# Swaps in an antibody Fv against a bacterial TPR repeats containing protein

Target, a bacterial TPR repeats containing protein: MLVKLSFAELMLTARPGDKNICRKIVRLTKGIENKKPVHAALLIYKARAMRGLGILYAARETLAGALRRRKALTEELIRTLRYERVLVYEELGKPKRARSELEKLCAEDPEYKDVAARLGL

Starting Fv, numbered sequentially along each chain (H: heavy, L: light; target residues are unprefixed): VH: EVQLVQSGAEVKKPGESLKISCKGSGYTFTNYKLSWVRQMPGKGLEWMGFIDPGDLDPNYAPSFQGQVTISADKSISTAYLQWSSLKASDTAMYYCARPGVAGKKKGKGSWGQGTLVTVSS VL: DIQMTQSPSSLSASVGDRVTITCRASQSVLDFLAWYQQKPGKAPKLLIYAADILQSGVPSRFSGSGSGTDFTLTISSLQPEDFATYYCQQKFSPPLTFGQGTKVEIK

This is the structural model for those sequences.
């Protein structure tokens, strides 16, 4: 798990839009359990890779699955999963759902990432 | 503003029980995990565990498992740290903490003011 | 458990100096790393979260950098009020371990 996480982190940081890298990451993360923080982190990279490939419904389902098991997750991981879901909703053409999630994130931390800017604040 | 207000200092003898409190305000208490942190005299910070006040399910650091009880009463937005039998080595400052949120001038980050517990014969 | 190791354990510096404190995790914590300042007799104060995001109200002379396993807190021009102990904490996976602390003393 740790080797997979390091690889996904390094490669998507270096080549964020590279479809070959995205395909490798989706393959690398096939069948990942959803029990520990490391699994949730891998599912974030899986969803990012799926977005890079344009398979947006699969990305949404991946994030929904990760968010169903919050017990072991830190608030920072949960907030990251929710932010990734905003990006998926935007790309799916669901601006009302994206804005609803953004408003919740912004209410929790207006300085989190670019949530205020995305709301036009 | 997010505020965490802790119960007052305690002076106890070995073998006595103790329950200290941390009252949260300015946020939805059940939406965020709350941590307890120990600082022994002259020492660094030690994460003891957190509780999800939504389902009242604590997670302990291994060295604190079985040594303390973390609990919460969501009806009064209050978390607790409890000992059934104090030891002299429990002498420390105890902080409650919540994940950070942007707040201008109110609240001292996401930390309570601390509760000093002194256990001596 | 993820072990967090700070360097140095203590340092002395003059007002105006650039101070650098490092924090190393035993495994990747992504960017889920916080920095705290603690003055004697007071609760810790959050300075930096998510490795490099400055908390509101914290002076801009503080900055954070790093990801994965290696993280740095920098004070660009040390001020008298920066005398304190500094801690890193990983916020990726329980137990949410702290570094051992770095005491900064003003000469």
């Amino acid at each position: 798990m740790l080797v997979k996480l390091s690889f996904a982190e390094l490669m998507l940081t270096a080549r964020p839009g590279d479809k070959n890298i995205c395909r490798k990451i989706v393959r690398l993360t096939k069948g990942i359990e959803n029990k520990k923080p490391v699994h949730a982190a891998l599912l974030i990279y899986k969803a990012r890779a799926m977005r890079g490939l344009g398979i947006l419904y699969a990305a949404r389902e991946t994030l929904a699955g990760a968010l169903r098991r919050r017990k072991a997750l830190t608030e920072e991981l949960i907030r990251t999963l929710r932010y990734e879901r905003v990006l998926v909703y935007e790309e799916l053409g669901k601006p009302k759902r994206a804005r609803s999630e953004l408003e919740k994130l912004c209410a929790e931390d207006p300085e989190y990432k670019d949530v205020a800017a995305r709301l036009g604040l | 503003e997010v505020q965490l207000v802790q119960s007052g200092a305690e002076v106890k003898k070995p073998g006595e029980s103790l329950k200290i409190s941390c009252k949260g305000s300015g946020y939805t208490f059940t939406n965020y995990k709350l941590s307890w942190v120990r600082q022994m005299p002259g020492k660094g910070l030690e994460w003891m565990g957190f509780i999800d006040p939504g389902d009242l399910d604590p997670n302990y650091a291994p060295s604190f498992q079985g040594q303390v009880t973390i609990s919460a009463d969501k009806s009064i937005s209050t978390a607790y740290l409890q000992w059934s039998s104090l030891k002299a080595s429990d002498t420390a400052m105890y902080y409650c903490a919540r994940p950070g949120v942007a707040g201008k001038k109110k609240g001292k980050g996401s930390w309570g003011q601390g509760t000093l517990v002194t256990v001596s014969s | 458990d993820i072990q967090m190791t700070q360097s140095p354990s203590s340092l002395s510096a003059s007002v105006g100096d650039r101070v650098t404190i490092t924090c190393r995790a035993s495994q990747s914590v992504l960017d889920f790393l916080a920095w705290y300042q603690q003055k004697p007799g007071k609760a810790p104060k959050l300075l930096i979260y998510a490795a490099d995001i400055l908390q509101s109200g914290v002076p801009s002379r503080f900055s954070g950098s790093g990801s994965g396993t290696d993280f740095t807190l920098t004070i660009s021009s040390l001020q008298p009020e920066d005398f304190a102990t500094y801690y890193c904490q990983q916020k990726f996976s329980p137990p949410l371990t702290f570094g051992q602390g770095t005491k900064v003393e003003i000469k």

All structures and outcomes here are computed predictions, not assay measurements.

## Design 1: H:D57R and L:S56R

Problem: What does an arginine in each of CDR-H2 and CDR-L2 do?

Solution: The pair is predicted to be neutral, so the starting Fv remains the current lead. H:Asp57's salt bridge to Lys71 gives way to neighbouring positive charges, while L:Arg56 newly grazes Glu111. The bridge seems dispensable here, unless the second swap offsets its loss.

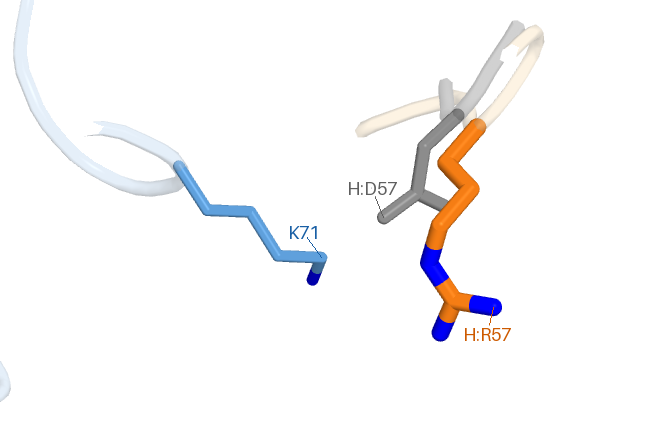
H:D57R beside Lys71, with the old side chain gray, the new one orange and the target blue. Only one of the repeated predictions is pictured each time, with dashes for its possible hydrogen bonds; the text follows the consensus of the predictions, so the two can differ.

## Design 2: H:N31L, H:Y32F and L:S93V

Problem: How do more hydrophobic residues in CDR-H1 and CDR-L3 fare?

Solution: The design ranks lower and is dropped. In the lead, both heavy-chain residues skim Glu75, and L:Ser93 rests against Pro37. The variant cannot be placed reliably, so contacts do not reveal which swap is responsible.

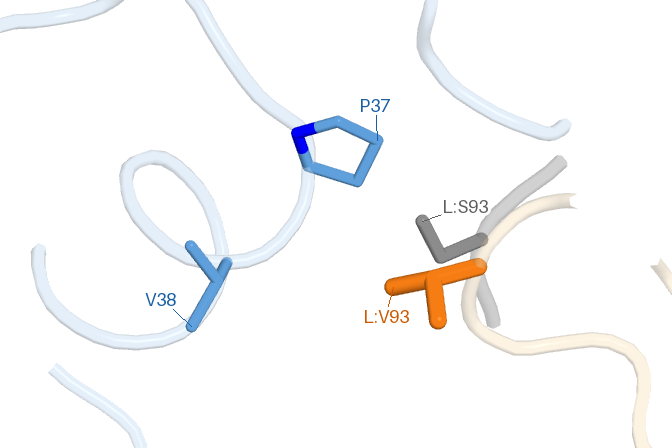
L:S93V near Pro37 and Val38.

## Design 3: L:F92S

Problem: What happens when serine replaces this CDR-L3 ring?

Solution: A large predicted loss follows, and the lead stands. L:Phe92 lies against Pro37, Ala41 and Leu77. The variant has no dependable pose, but a small polar serine probably cannot cover this hydrophobic patch.

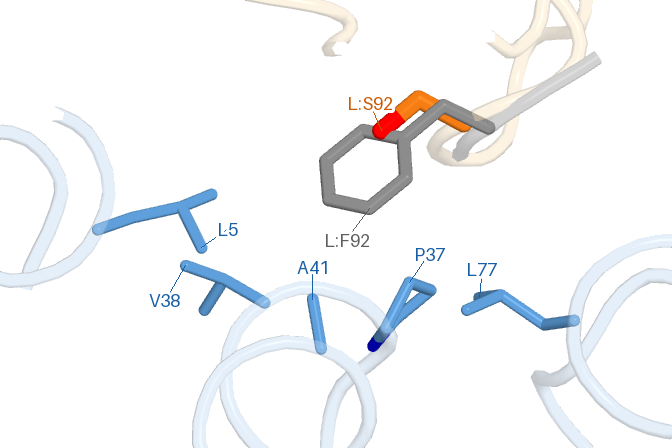
L:F92S laid onto the lead's pose, with Pro37, Val38, Ala41 and Leu77.

## Design 4: L:S28D

Problem: How does an acid at this CDR-L1 position affect the ranking?

Solution: It falls steeply, so serine stays. L:Ser28 hydrogen-bonds to Glu9, which aspartate would probably repel, although the variant yields no trustworthy structure to check.

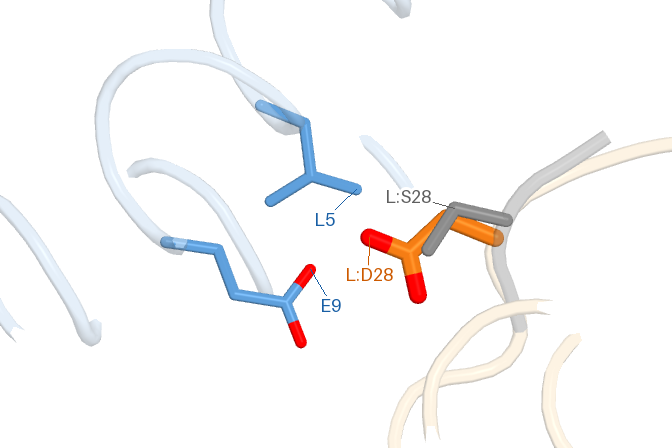
L:S28D beside Leu5 and Glu9.

## Design 5: H:Y32S, H:P99D and L:S28H

Problem: What about histidine there, with swaps in CDR-H1 and CDR-H3?

Solution: The design ranks about level and is not adopted. L:His28 keeps the Glu9 hydrogen bond and leans on Leu5, suggesting room for a larger donor. H:Ser32 only brushes Glu75, much as tyrosine does, and H:Asp99 loosens proline's contact with it. Elsewhere, H:Lys104 gains Pro110 and L:Leu96 loses Thr74.

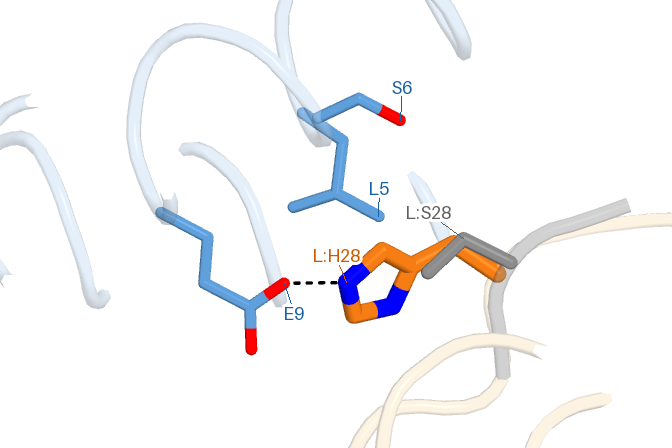
L:S28H with Leu5, Ser6 and Glu9.

## Design 6: H:V101T, L:K91Q and L:S93Y

Problem: What follows from changing both CDR3 loops?

Solution: This is a far poorer predicted binder and is discarded. In the lead, L:Lys91 forms a salt bridge with Glu76, H:Val101 contacts Glu108, and L:Ser93 meets Pro37. Losing lysine's charge is a plausible cause, but the swaps are not separated and the new pose is uncertain.

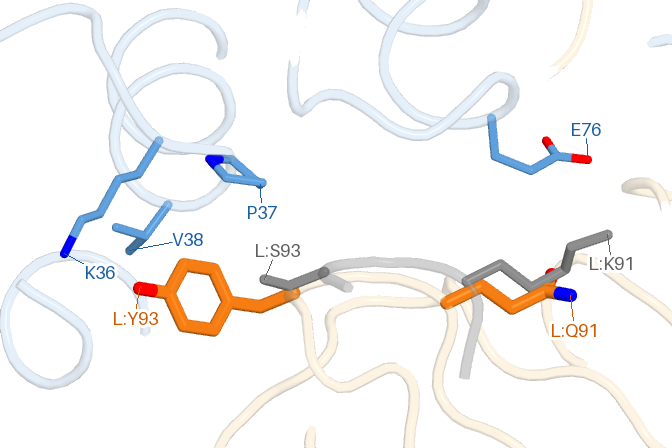
L:K91Q and L:S93Y with Pro37, Val38 and Glu76.

## Design 7: H:P99S and H:A102G

Problem: What is the effect of more flexible residues in CDR-H3?

Solution: Together they are predicted to be beneficial, and this becomes the current lead. H:Pro99's packing against Glu75 and H:Ala102's faint touch on Asp109 to Glu111 disappear, with neither replacement making lasting contact. The contacts do not explain the gain; the loop may simply settle more easily.

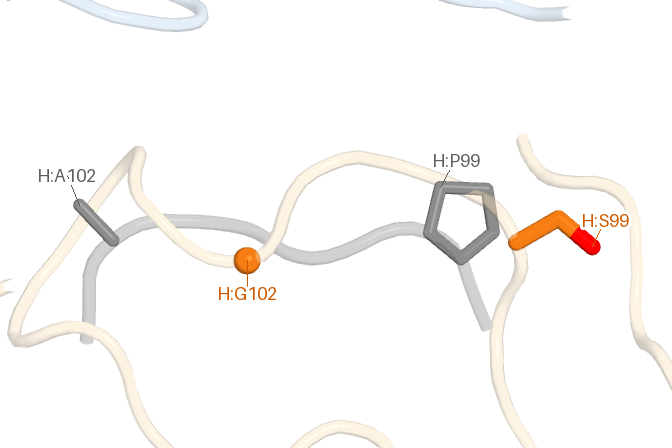
H:P99S and H:A102G, with the old binder laid onto the new pose and no target residue close enough to draw.

## Design 8: L:Q55R

Problem: Does a positive charge here in CDR-L2 matter?

Solution: The ranking hardly moves, and the lead is unchanged. Neither glutamine nor arginine engages the target steadily, and L:Phe92 loses contact with Val38.

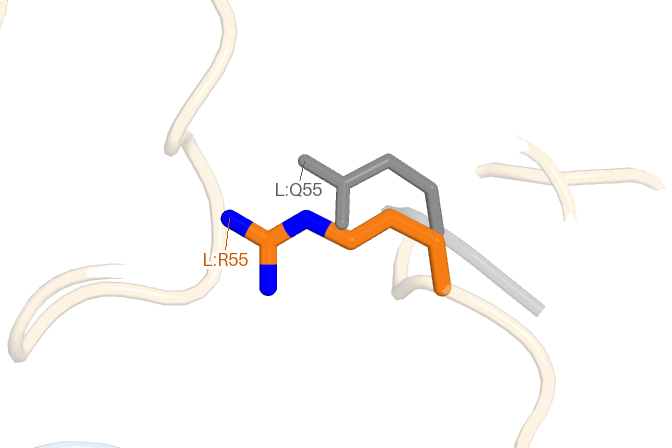
L:Q55R, with no target residue in drawing range.

## Design 9: H:K33R, H:G100S and L:Q55R

Problem: How does that arginine fare alongside CDR-H1 and CDR-H3 swaps?

Solution: The design ranks higher, and all three swaps carry forward. Where H:Lys33 hydrogen-bonds to the Leu73 backbone, H:Arg33 also reaches the Arg70 backbone and engages Glu75, plausibly helped by arginine's extra donors. L:Arg55 now meets Glu111, while the light touch at H:100 shifts from Glu75 to Asp109, which L:Tyr49 releases. No single swap can take the credit.

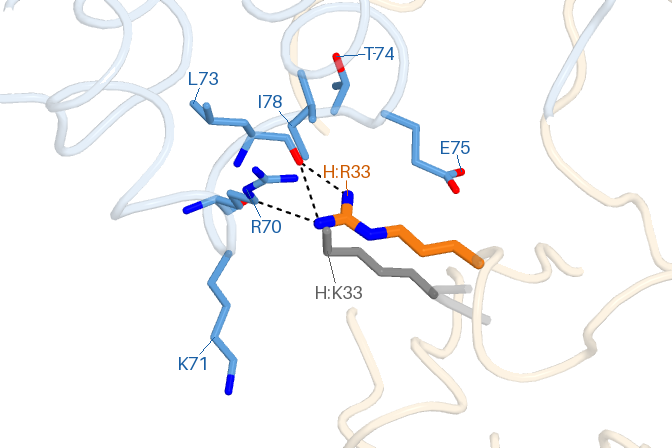
H:K33R with Arg70, Lys71, Leu73 and Glu75.

## Design 10: H:K108G

Problem: What does removing this CDR-H3 side chain do?

Solution: The swap is predicted to be neutral, and lysine stays. Neither residue holds onto the target in these models, which may explain the indifference. L:Phe92 regains Val38.

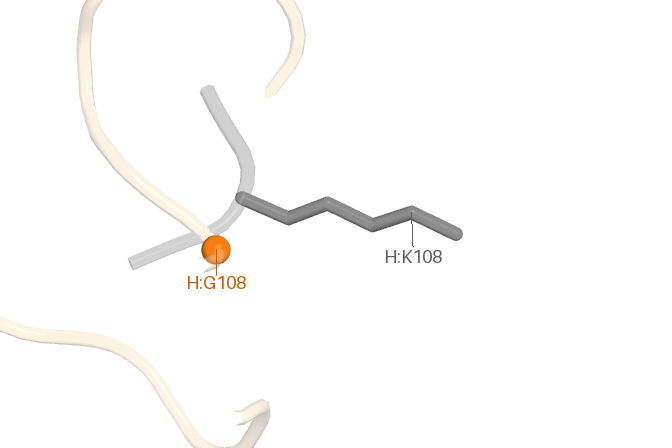
H:K108G, with no target residue near enough to show.

## Design 11: H:V101M

Problem: How does a longer hydrophobic residue in CDR-H3 compare?

Solution: It ranks about the same and is not kept. H:Val101 sits against Asp109 and Tyr112, whereas methionine merely skims Glu108 to Pro110. That particular packing therefore seems to contribute little.

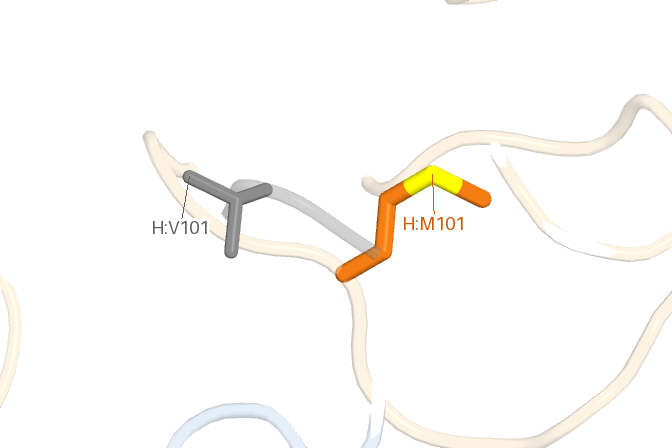
H:V101M, with the old binder overlaid on the new pose and no target residue within range.

## Design 12: L:F32V

Problem: What happens when this CDR-L1 ring shrinks to valine?

Solution: The result is a predicted gain and a new current lead. L:Phe32 contacts Glu76, Leu77 and Thr80; valine keeps only Glu76. Meanwhile, H:Gly103 gains a backbone-to-backbone hydrogen bond with Glu108, H:Arg33 switches from Arg70 to Lys71, and L:Ser28 takes over Leu5 from L:Leu30. The smaller side chain may let the Fv reseat.

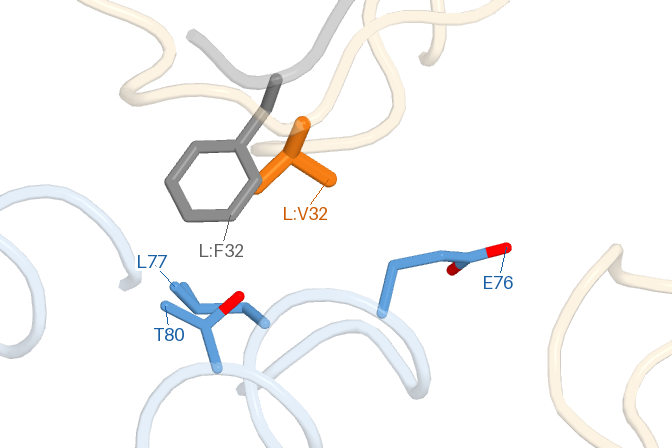
L:F32V with Glu76, Leu77 and Thr80.

## Design 13: H:D57S, H:G103S and L:L96F

Problem: What do serines in CDR-H2 and CDR-H3 and a ring in CDR-L3 bring?

Solution: The design is predicted to bind far worse and is set aside. L:Phe96 contacts Thr74 more fully than leucine, but H:Ser57 loses the Lys71 salt bridge, H:Ser103 loses the Glu108 bond, and H:Arg33 leaves Glu75. Since Design 1 tolerates losing that bridge, the other swaps are likelier causes, though neither is isolated.

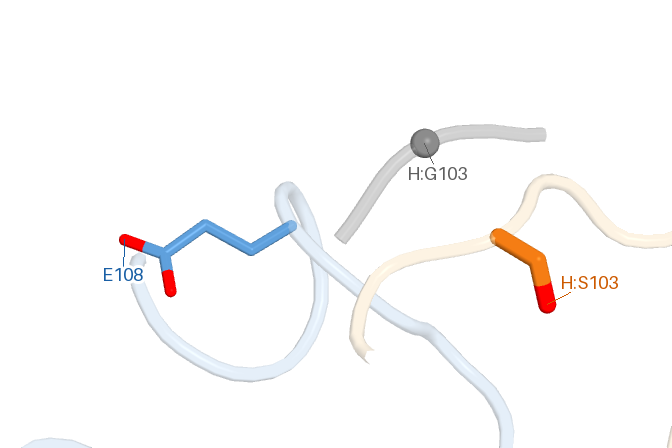
H:G103S beside Glu108.

## Design 14: H:Y32L, L:L30H and L:I53L

Problem: How do swaps in both CDR1 loops and CDR-L2 combine?

Solution: They rank much lower, so the lead holds. L:His30 hydrogen-bonds to Tyr45 but gives up leucine's contact with Ala41. L:Leu53 keeps Lys113 but loses Tyr112, and H:Leu32 stays marginal. The links from H:Arg33 to Lys71, L:Asp31 to Lys113 and L:Tyr49 to Asp109 also break, suggesting that altered packing disturbs polar bonds elsewhere.

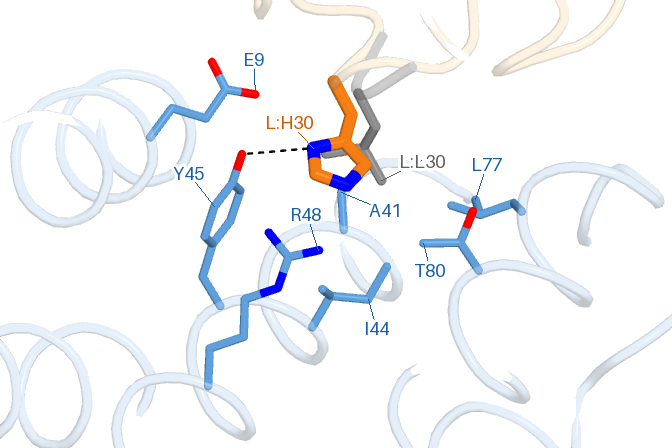
L:L30H with Ala41, Ile44 and Tyr45 among its neighbours.

## Design 15: H:R33L and L:F92I

Problem: What do aliphatic residues at these CDR-H1 and CDR-L3 positions do?

Solution: They are predicted to be strongly deleterious and are not kept. The Fv adopts a different pose, with H:Leu33 on Glu61 and L:Ile92 on Ile55. Leucine cannot reproduce arginine's bonds to the Lys71 and Leu73 backbone, and isoleucine may fit the Pro37 patch less well than a ring.

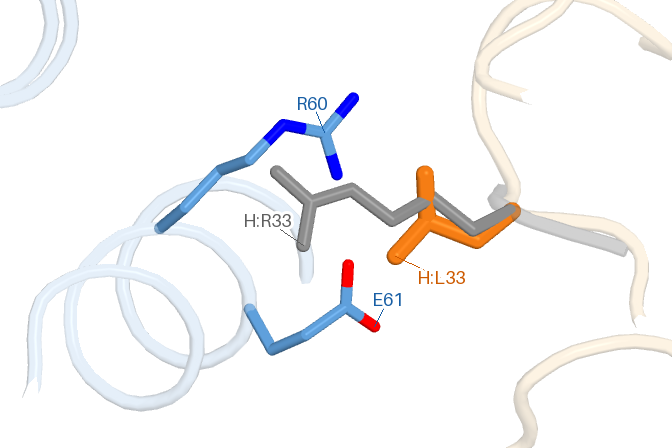
H:R33L near Arg60 and Glu61, with the old binder laid onto the new pose.

## The Fv with H:K33R, H:P99S, H:G100S, H:A102G, L:F32V and L:Q55R

Design 12 is the best overall, ranking far above the start with a confidently modelled interface: VH: EVQLVQSGAEVKKPGESLKISCKGSGYTFTNYRLSWVRQMPGKGLEWMGFIDPGDLDPNYAPSFQGQVTISADKSISTAYLQWSSLKASDTAMYYCARSSVGGKKKGKGSWGQGTLVTVSS VL: DIQMTQSPSSLSASVGDRVTITCRASQSVLDVLAWYQQKPGKAPKLLIYAADILRSGVPSRFSGSGSGTDFTLTISSLQPEDFATYYCQQKFSPPLTFGQGTKVEIK

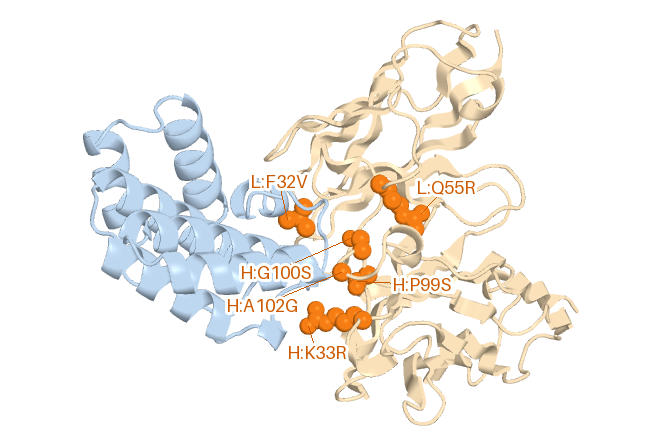
The final complex, with the target pale blue, the binder pale orange and changed side chains as orange spheres.

## What the predictions favor

On the target's hydrophobic side, the predictions favor an aromatic L:Phe92 against Pro37, Val38, Ala41 and Leu77, with nonpolar L:Leu30 on Ala41 and Tyr45. Nearby, they prefer a compact L:Val32 and a hydrogen-bond donor at L:28 facing Glu9.

On the polar side, the best model has H:Arg33 bonding to target backbone, and H:Asp55 and H:Asp57 pairing with Lys71. Donors and positive charges meet the acids: H:Ser99 at Glu75, H:Ser100 and L:Lys91 at Glu76, and H:Lys108, dispensable earlier, at Asp109 and Glu111. H:Gly103 bonds to the Glu108 backbone.

The clearest things to avoid are an acid at L:28 and a small polar residue at L:92. Combined swaps also argue, less directly, against giving up H:Arg33, H:Gly103, L:Leu30 or L:Lys91.